A glutamate on a helix near the C-terminus marks this site, where the backbone of an antibody loop gathers around it. The target is an AAA+ ATPase domain-containing protein from Candidatus Hadarchaeia, and the binder is an antibody Fv. All structures and outcomes here are computed, so read each binding effect as a prediction.

Target sequence: MRIILTGDRGVGKTTVCRRVIEIARKKGLSCVGTITSQQGEDLLVEDISTGERRLLAVVAGSREIPDGIPSCHFLFSREGIEFGRGALRKEGDLLIIDEFGRLELTGRGFDNALAAFKKHRSAILVVRDILKDELLEKLDGVDLRVVEITERNREEAPREIFELACGDVNAH

Starting design: VH: EVQLVESGGGLVKPGGSLKLSCAASGFTFSDYSMSWVRQSPEKRLEWVATILRYGALIYYPDSVKGRFTISRDNAKNTLYLQMSSLRSDDTAIYYCTRTYTVQFPFAYWGQGTILTVSS VL: DIVVTQSPKFMSTSAGDRVSITCKARQDIQSNLNWYQQKPGQSPKLLIYRASNRHTGVPDRFTGSGSGTDFTLTISSVQSEDVADYFCQQDLESSFTFGAGTKLELK

The predicted pose of the binder on its target:
């Protein structure tokens, strides 16, 4: 099943994704995709399949990036974006894309993210709540489930998310 | 034999509250997602809540969001629906239904319990 | 919420006739459509799931077809026990909406 994972900024969506990856790996499933994380003021992109990380963005005005792409208060690295695009071309049992943002909505950044999401049978795409409706317009007719992470559910949700994405389908 | 038995319906004034229960038997309750579906006097069906098997993921339509709370007690094999701020258009037969985590057809239905909201 | 529109609202037919009930979704829902039967005084029962799969115990005369936006429930030879209300329901995106129903009667 394809899942759109949403919730407020800072609610723990990345922690939920890491827990889902842990559950999947314990069951022998391969995981691919990207996780965006913060290190200090910088954003890093991680290739889930290798654990390797690259600089994705810096705070605008804090440092220069040659030919950097401005979006919100960040300046994005083209090399970091290409690293993330490469990670999304890999195939696995579970695809995770954390996070799909404003840059991707404008056709920049990880521009292969939606194609990868549609191609994988089991996939999770993380988006902030304020961008969800725009994203769903681009996914019109795609068989998916929307899951909202809250402070109330984030501790128990990873098992249900894994089962929804990768679990065996019960017939009638 | 799958059995779902709803209870707790009745007559309530607008703005009132009521809690419905559904007793489940004939299957392993904790293996299944559960839902409530209501049917108006005009026989229109409307989904009102779904809760997954561990109780973490819960879904509501906009019509009841913020007013209704679905919950489950897997030790007691019981599904609940707490309703508040009731309106006349909440008047319906409320059915307990069994679904499954990945596919959500309402495969098994109880006999229903009647809620009437009237001044 | 994905609106589904069901037609006709009422149908009067003779035993042995072939009848069809249609359900149209406002957007592409692939095969995410289910059909239910509700006989007088009874709870709804699942007939068809995922557009075309019969639920356990459903007679072969009930056939579901379609994909995308247009779906049809066909009863190939109507029996007296088929007098009921029929509902379609979509389940795309963890949102579940029902059609308004079709009442099937015998002449």
């Amino acid at each position: 099943m394809r899942i759109i994972l949403t919730g407020d900024r800072g609610v723990g969506k990345t922690t939920v994704c890491r827990r889902v990856i842990e559950i999947a790996r314990k069951k022998g499933l391969s995981c691919v995709g990207t996780i965006t994380s913060q290190q200090g003021e910088d954003l890093l992109v991680e290739d889930i399949s290798t654990g390797e990380r690259r600089l994705l963005a810096v705070v605008a005005g804090s440092r220069e990036i040659p030919d950097g792409i401005p979006s919100c208060h960040f300046l994005f690295s083209r090399e970091g974006i290409e690293f993330g695009r490469g990670a999304l071309r890999k195939e696995g049992d579970l695809l995770i894309i954390d996070e799909f943002g404003r840059l991707e909505l404008t056709g920049r950044g990880f521009d292969n993210a939606l194609a990868a999401f549609k191609k994988h049978r089991s996939a999770i795409l993380v988006v902030r709540d304020i961008l969800k409706d725009e994203l769903l317009e681009k996914l019109d007719g795609v068989d998916l489930r929307v899951v909202e992470i809250t402070e109330r559910n984030r501790e128990e949700a990873p098992r249900e998310i894994f089962e929804l994405a990768c679990g065996d389908v019960n017939a009638h | 034999e799958v059995q779902l038995v709803e209870s707790g319906g009745g007559l309530v004034k607008p703005g009132g509250s009521l809690k419905l229960s559904c007793a489940a038997s004939g299957f392993t309750f904790s293996d299944y997602s559960m839902s409530w579906v209501r049917q108006s006097p005009e026989k229109r069906l409307e989904w009102v809540a779904t809760i997954l098997r561990y109780g973490a993921l819960i879904y509501y339509p906009d019509s009841v969001k913020g007013r209704f709370t679905i919950s489950r007690d897997n030790a007691k094999n019981t599904l609940y629906l707490q309703m508040s701020s009731l309106r006349s258009d909440d008047t319906a037969i409320y059915y307990c239904t069994r679904t499954y985590t990945v596919q959500f057809p309402f495969a098994y239905w109880g006999q229903g319990t009647i809620l009437t909201v009237s001044s | 919420d994905i609106v589904v529109t069901q037609s006709p609202k009422f149908m009067s037919t003779s035993a042995g006739d072939r009848v069809s009930i249609t359900c149209k979704a406002r957007q592409d829902i692939q095969s995410n459509l289910n059909w239910y039967q509700q006989k007088p005084g009874q709870s709804p029962k699942l007939l068809i799931y995922r557009a075309s799969n019969r639920h356990t115990g459903v007679p072969d005369r009930f056939t579901g077809s379609g994909s995308g936006t247009d779906f049809t429930l066909t009863i190939s030879s109507v029996q007296s026990e088929d007098v009921a209300d029929y509902f379609c329901q979509q389940d795309l995106e963890s949102s579940f909406t029902f059609g308004a129903g079709t009442k099937l009667e015998l002449k």

Binder residues carry H: (heavy) or L: (light), and target residues have no prefix. Numbering is sequential along each chain.

In the starting design, the first lead, CDR-H2 hydrogen-bonds to that glutamate, E160, while the light chain lies along D140 to R145.

## Step 1

With R to A at position H:53 and F to Y at H:104, affinity probably sinks far below that of the starting design. Originally, H:R53 forms a salt bridge with E163 and H:F104 rests against R145. Losing the charge pair may hurt, but the variant cannot be placed reliably on the target.

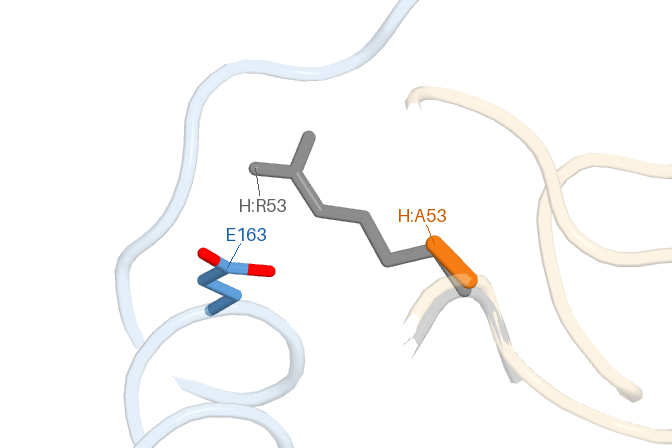
R to A at H:53 near E163, overlaid on the earlier pose, with the old side chain gray, the new orange and the target blue. In every panel, a dashed line is a polar contact in that particular model; the discussion ignores those that don't recur across predictions.

## Step 2

For A to H at position H:56 and E to D at L:93, predicted binding deteriorates sharply. H:A56 sits against E156 and A157, where histidine may be too bulky, and L:E93 pairs backbones with L144. No dependable structure of the variant is available to check this.

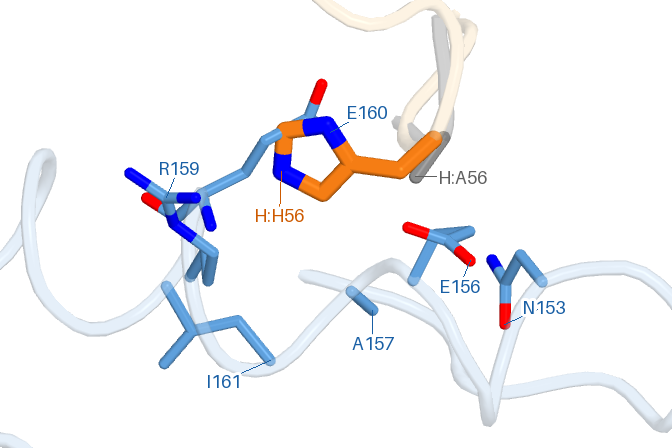
A to H at H:56, overlaid on the earlier pose near E156, A157 and E160.

## Step 3

The variant with L to F at position L:92 and E to R at L:93 is predicted to bind far more tightly and becomes the current lead. Where leucine met only D143, L:F92 spans G141 to D143. L:R93 stays against L144, trades its backbone bond there for bonds to D143 and R145, and reaches the backbone of L139 and V142. Nearby, L:N32 gains a hydrogen bond to D143.

A broad ring and a long, positive hydrogen-bond donor plausibly suit this acidic loop, though their contributions cannot be separated.

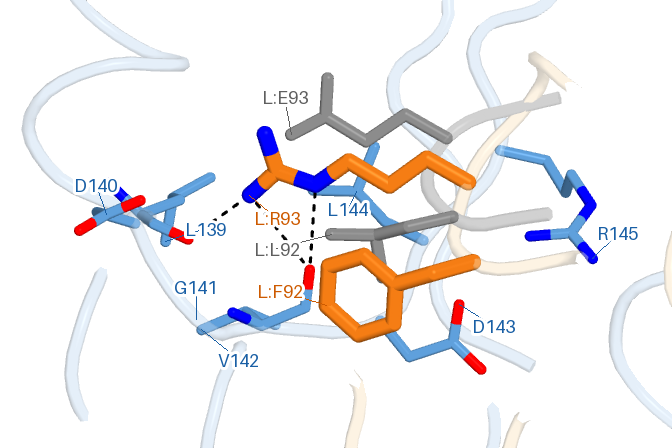
L to F at L:92 and E to R at L:93, along L139 to R145.

## Step 4

With P to Y at position H:105 and N to Y at L:32, affinity probably rises, and both mutations carry forward. H:Y105 reaches H172, whereas proline had no lasting contact. L:Y32 keeps the D143 hydrogen bond and adds packing against M1 and D143. L:Q30 also bonds to D143 as L:R93 releases it. The larger rings probably help by covering more surface.

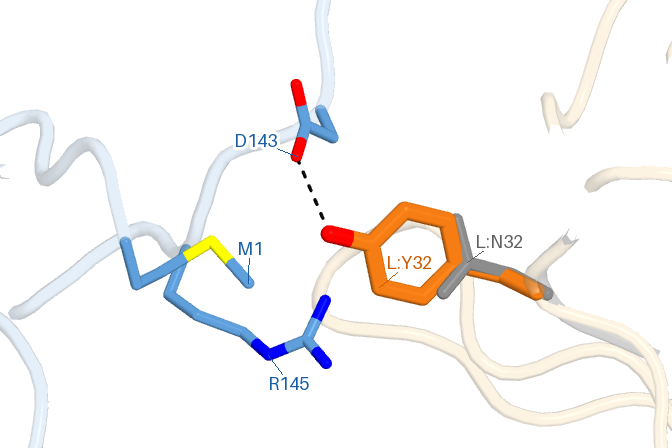
N to Y at L:32, with M1, D143 and R145.

## Step 5

For F to M at position H:104 and S to F at L:94, modelled binding deteriorates relative to the current lead. H:F104 lies against R145 and L164, but methionine only grazes R145. L:F94 takes up both contacts, yet the bonds from L:S94 and H:Y59 to the V146 backbone disappear. Relocating the ring apparently does not compensate.

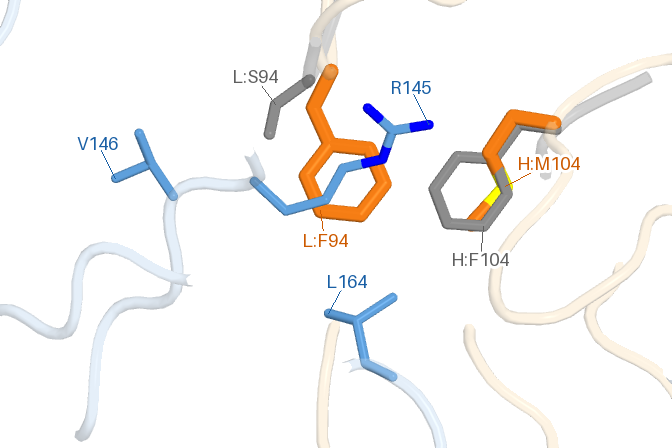
F to M at H:104 and S to F at L:94, with R145, V146 and L164.

## Step 6

The variant with G to N at position H:55 and D to Y at L:28 is expected to bind less tightly than the current lead. H:N55 retains the backbone bond to E160, and L:Y28 meets G141 more fully, but CDR-H3 loses contacts with L164 and V169. Glycine may permit a turn that other residues strain, although the local contacts show no clear cause.

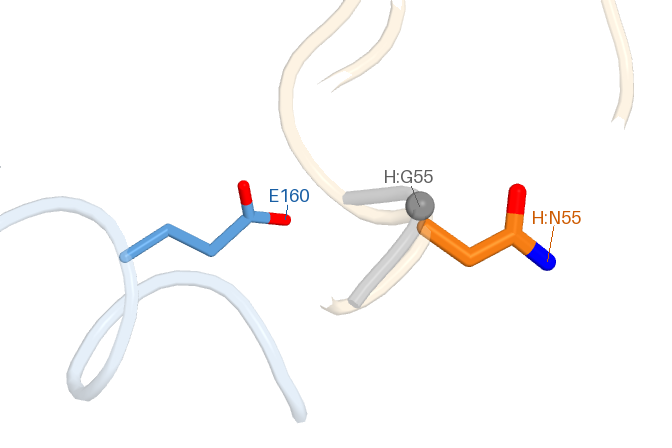
G to N at H:55, beside E160.

## Step 7

With Y to I at position H:100 and R to Q at L:93, affinity probably falls below that of the current lead. H:I100 still touches H172, though L:Y49 no longer does. L:Q93 keeps the bond to V142 but misses L139, perhaps because glutamine is shorter.

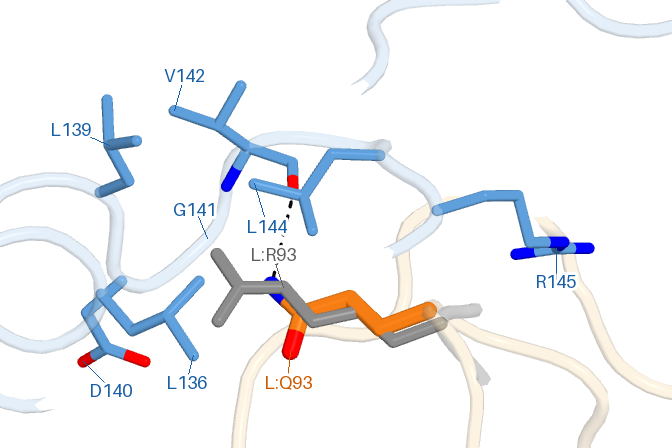
R to Q at L:93, with L139, V142 and L144.

## Step 8

For A to S at position H:56 and F to R at H:104, computed binding deteriorates greatly. Serine adds hydrogen bonds to N153 and E160 but leaves A157. H:R104 gives up L164 and brings a positive charge beside R145, so repulsion may outweigh the added bonds.

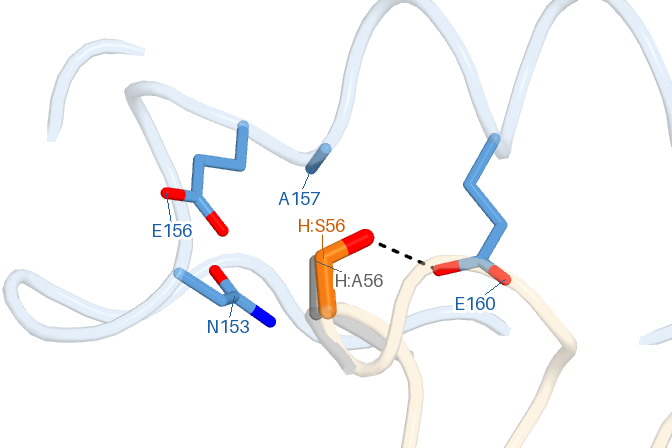
A to S at H:56, with N153, E156, A157 and E160.

## Step 9

The variant with Y to S at position H:100 and Y to W at L:32 is predicted to bind about as tightly as the current lead, which stays in place. Tryptophan reproduces tyrosine's contacts with M1 and D143. Serine only brushes A171 and H172, suggesting that tyrosine's packing against H172 contributes little.

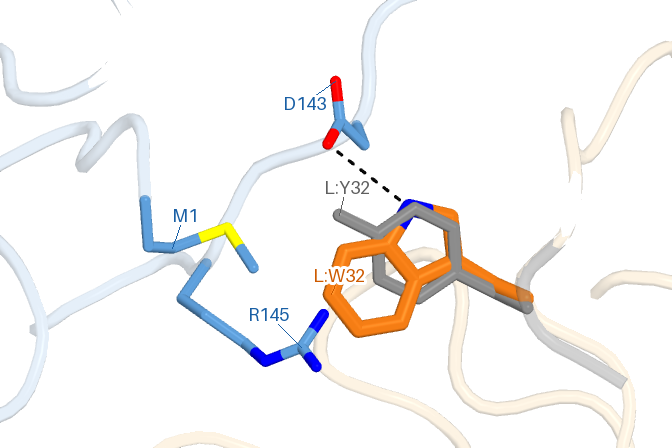
Y to W at L:32, with M1 and D143.

## Step 10

With V to K at position H:102 and D to Y at L:91, affinity probably drops below that of the current lead. Valine rests on E163 and L164, whereas lysine shifts to G167. L:Y91 preserves the backbone bond to R145, but H:Y59 loses V146 and L:Y32 loses M1. Either larger side chain could be disturbing the fit.

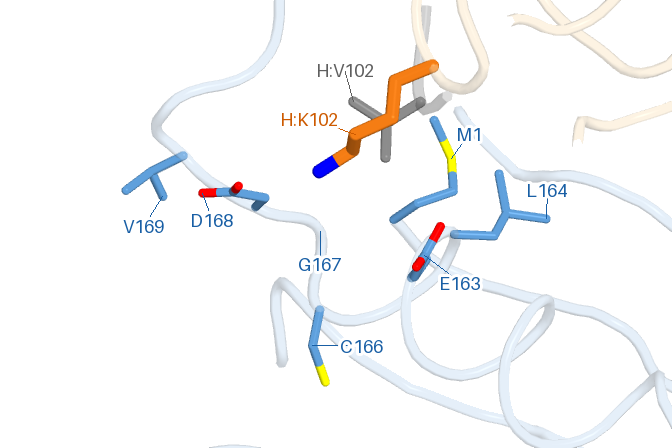
V to K at H:102, with E163, L164 and G167.

## Step 11

For Y to R at position H:54 and L to M at H:57, predicted binding weakens. Both positions keep their contacts, and methionine adds I161. H:R54 gains a salt bridge with E163 but lies close to R159, where like charges may cancel the benefit. L:R93 also loses its backbone bond to R145.

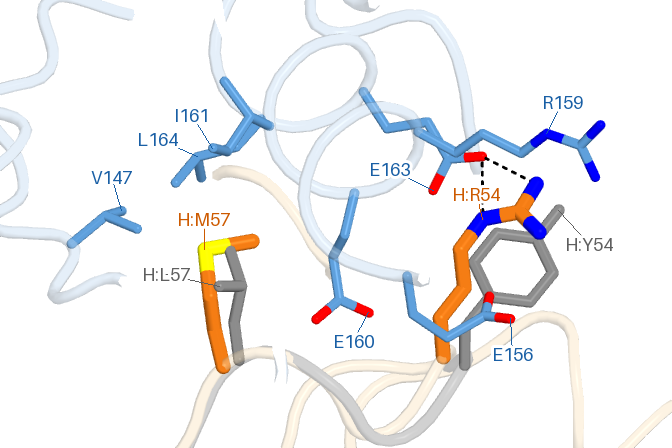
Y to R at H:54 and L to M at H:57, with V147, R159, E160, I161 and E163.

## Step 12

The variant with G to R at position H:55 and F to R at L:92 is expected to bind far less tightly than the current lead. H:R55 loses glycine's backbone bond to E160. L:R92 retains G141 but gives up V142, D143 and the bond to R145. Positive charge near acidic residues seems a poor substitute for close fit.

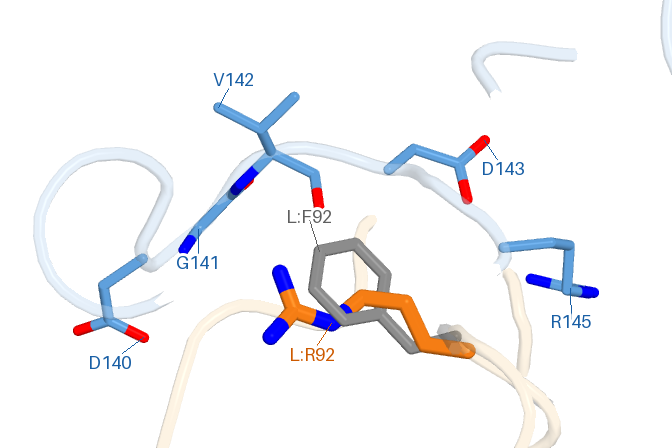
F to R at L:92, with G141, V142, D143 and R145.

## Step 13

With Y to F at position L:49 and R to Q at L:93, affinity probably sinks below that of the current lead. Without its hydroxyl, framework residue L:49 loses hold of H172. Glutamine here bonds to both L139 and V142, but the backbone bonds from L:92 and L:93 to R145 vanish. Both glutamine variants fare worse, which hints that arginine's charge matters.

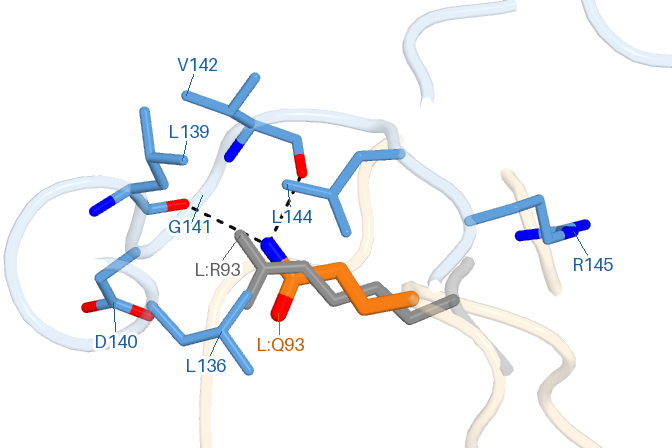
R to Q at L:93, with L139, V142, L144 and R145.

## Step 14

For L to I at position H:57 and Y to H at H:100, modelled binding improves, making this the current lead. Isoleucine keeps leucine's contacts with V147 and E160. H:100 moves its packing from H172 to V169, and L:Y49 loses its bond to H172. These modest shifts do not clearly explain the gain.

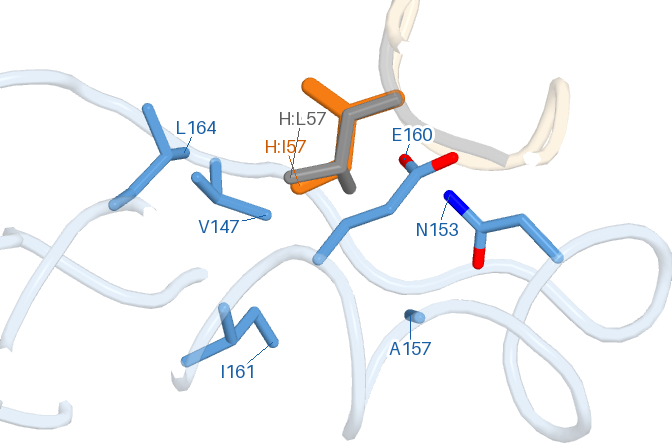
L to I at H:57, with V147, E160 and I161.

## What the target wants

The best design combines steps 3, 4 and 14 and is predicted to bind far better than the start.

Final design: VH: EVQLVESGGGLVKPGGSLKLSCAASGFTFSDYSMSWVRQSPEKRLEWVATILRYGAIIYYPDSVKGRFTISRDNAKNTLYLQMSSLRSDDTAIYYCTRTHTVQFYFAYWGQGTILTVSS VL: DIVVTQSPKFMSTSAGDRVSITCKARQDIQSYLNWYQQKPGQSPKLLIYRASNRHTGVPDRFTGSGSGTDFTLTISSVQSEDVADYFCQQDFRSSFTFGAGTKLELK

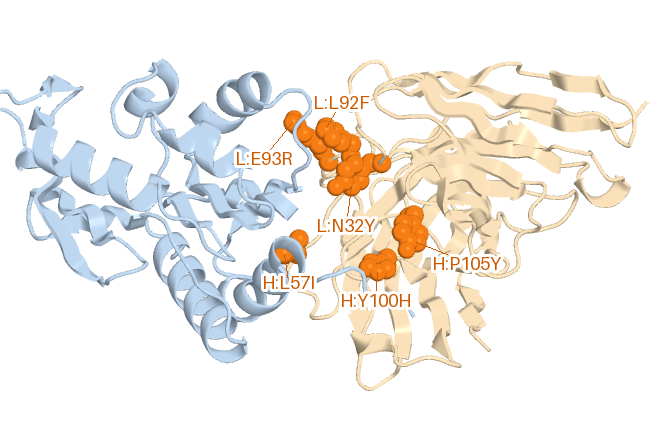
The final complex, with the target pale blue, the binder pale orange and the mutated side chains as orange spheres.

Mutations come in pairs throughout, so single-position preferences are inferences. Along L139 to R145, the predictions favor phenylalanine at L:92, arginine at L:93 and a hydrogen-bonding aromatic at L:32, with H:Y59 and L:S94 holding the V146 backbone.

On the helix, they favor keeping the backbone of H:54 to H:57 around E160, with glycine at H:55, alanine at H:56 and a branched hydrophobic residue at H:57. H:R53 pairs with E163, while nonpolar H:V102 and H:F104 cover L164. H:100 appears more tolerant, with histidine in the best design.

The predictions argue against positive charge beside R145 or R159, extra bulk at H:55 or H:56, and trading bonds to the target's backbone for packing.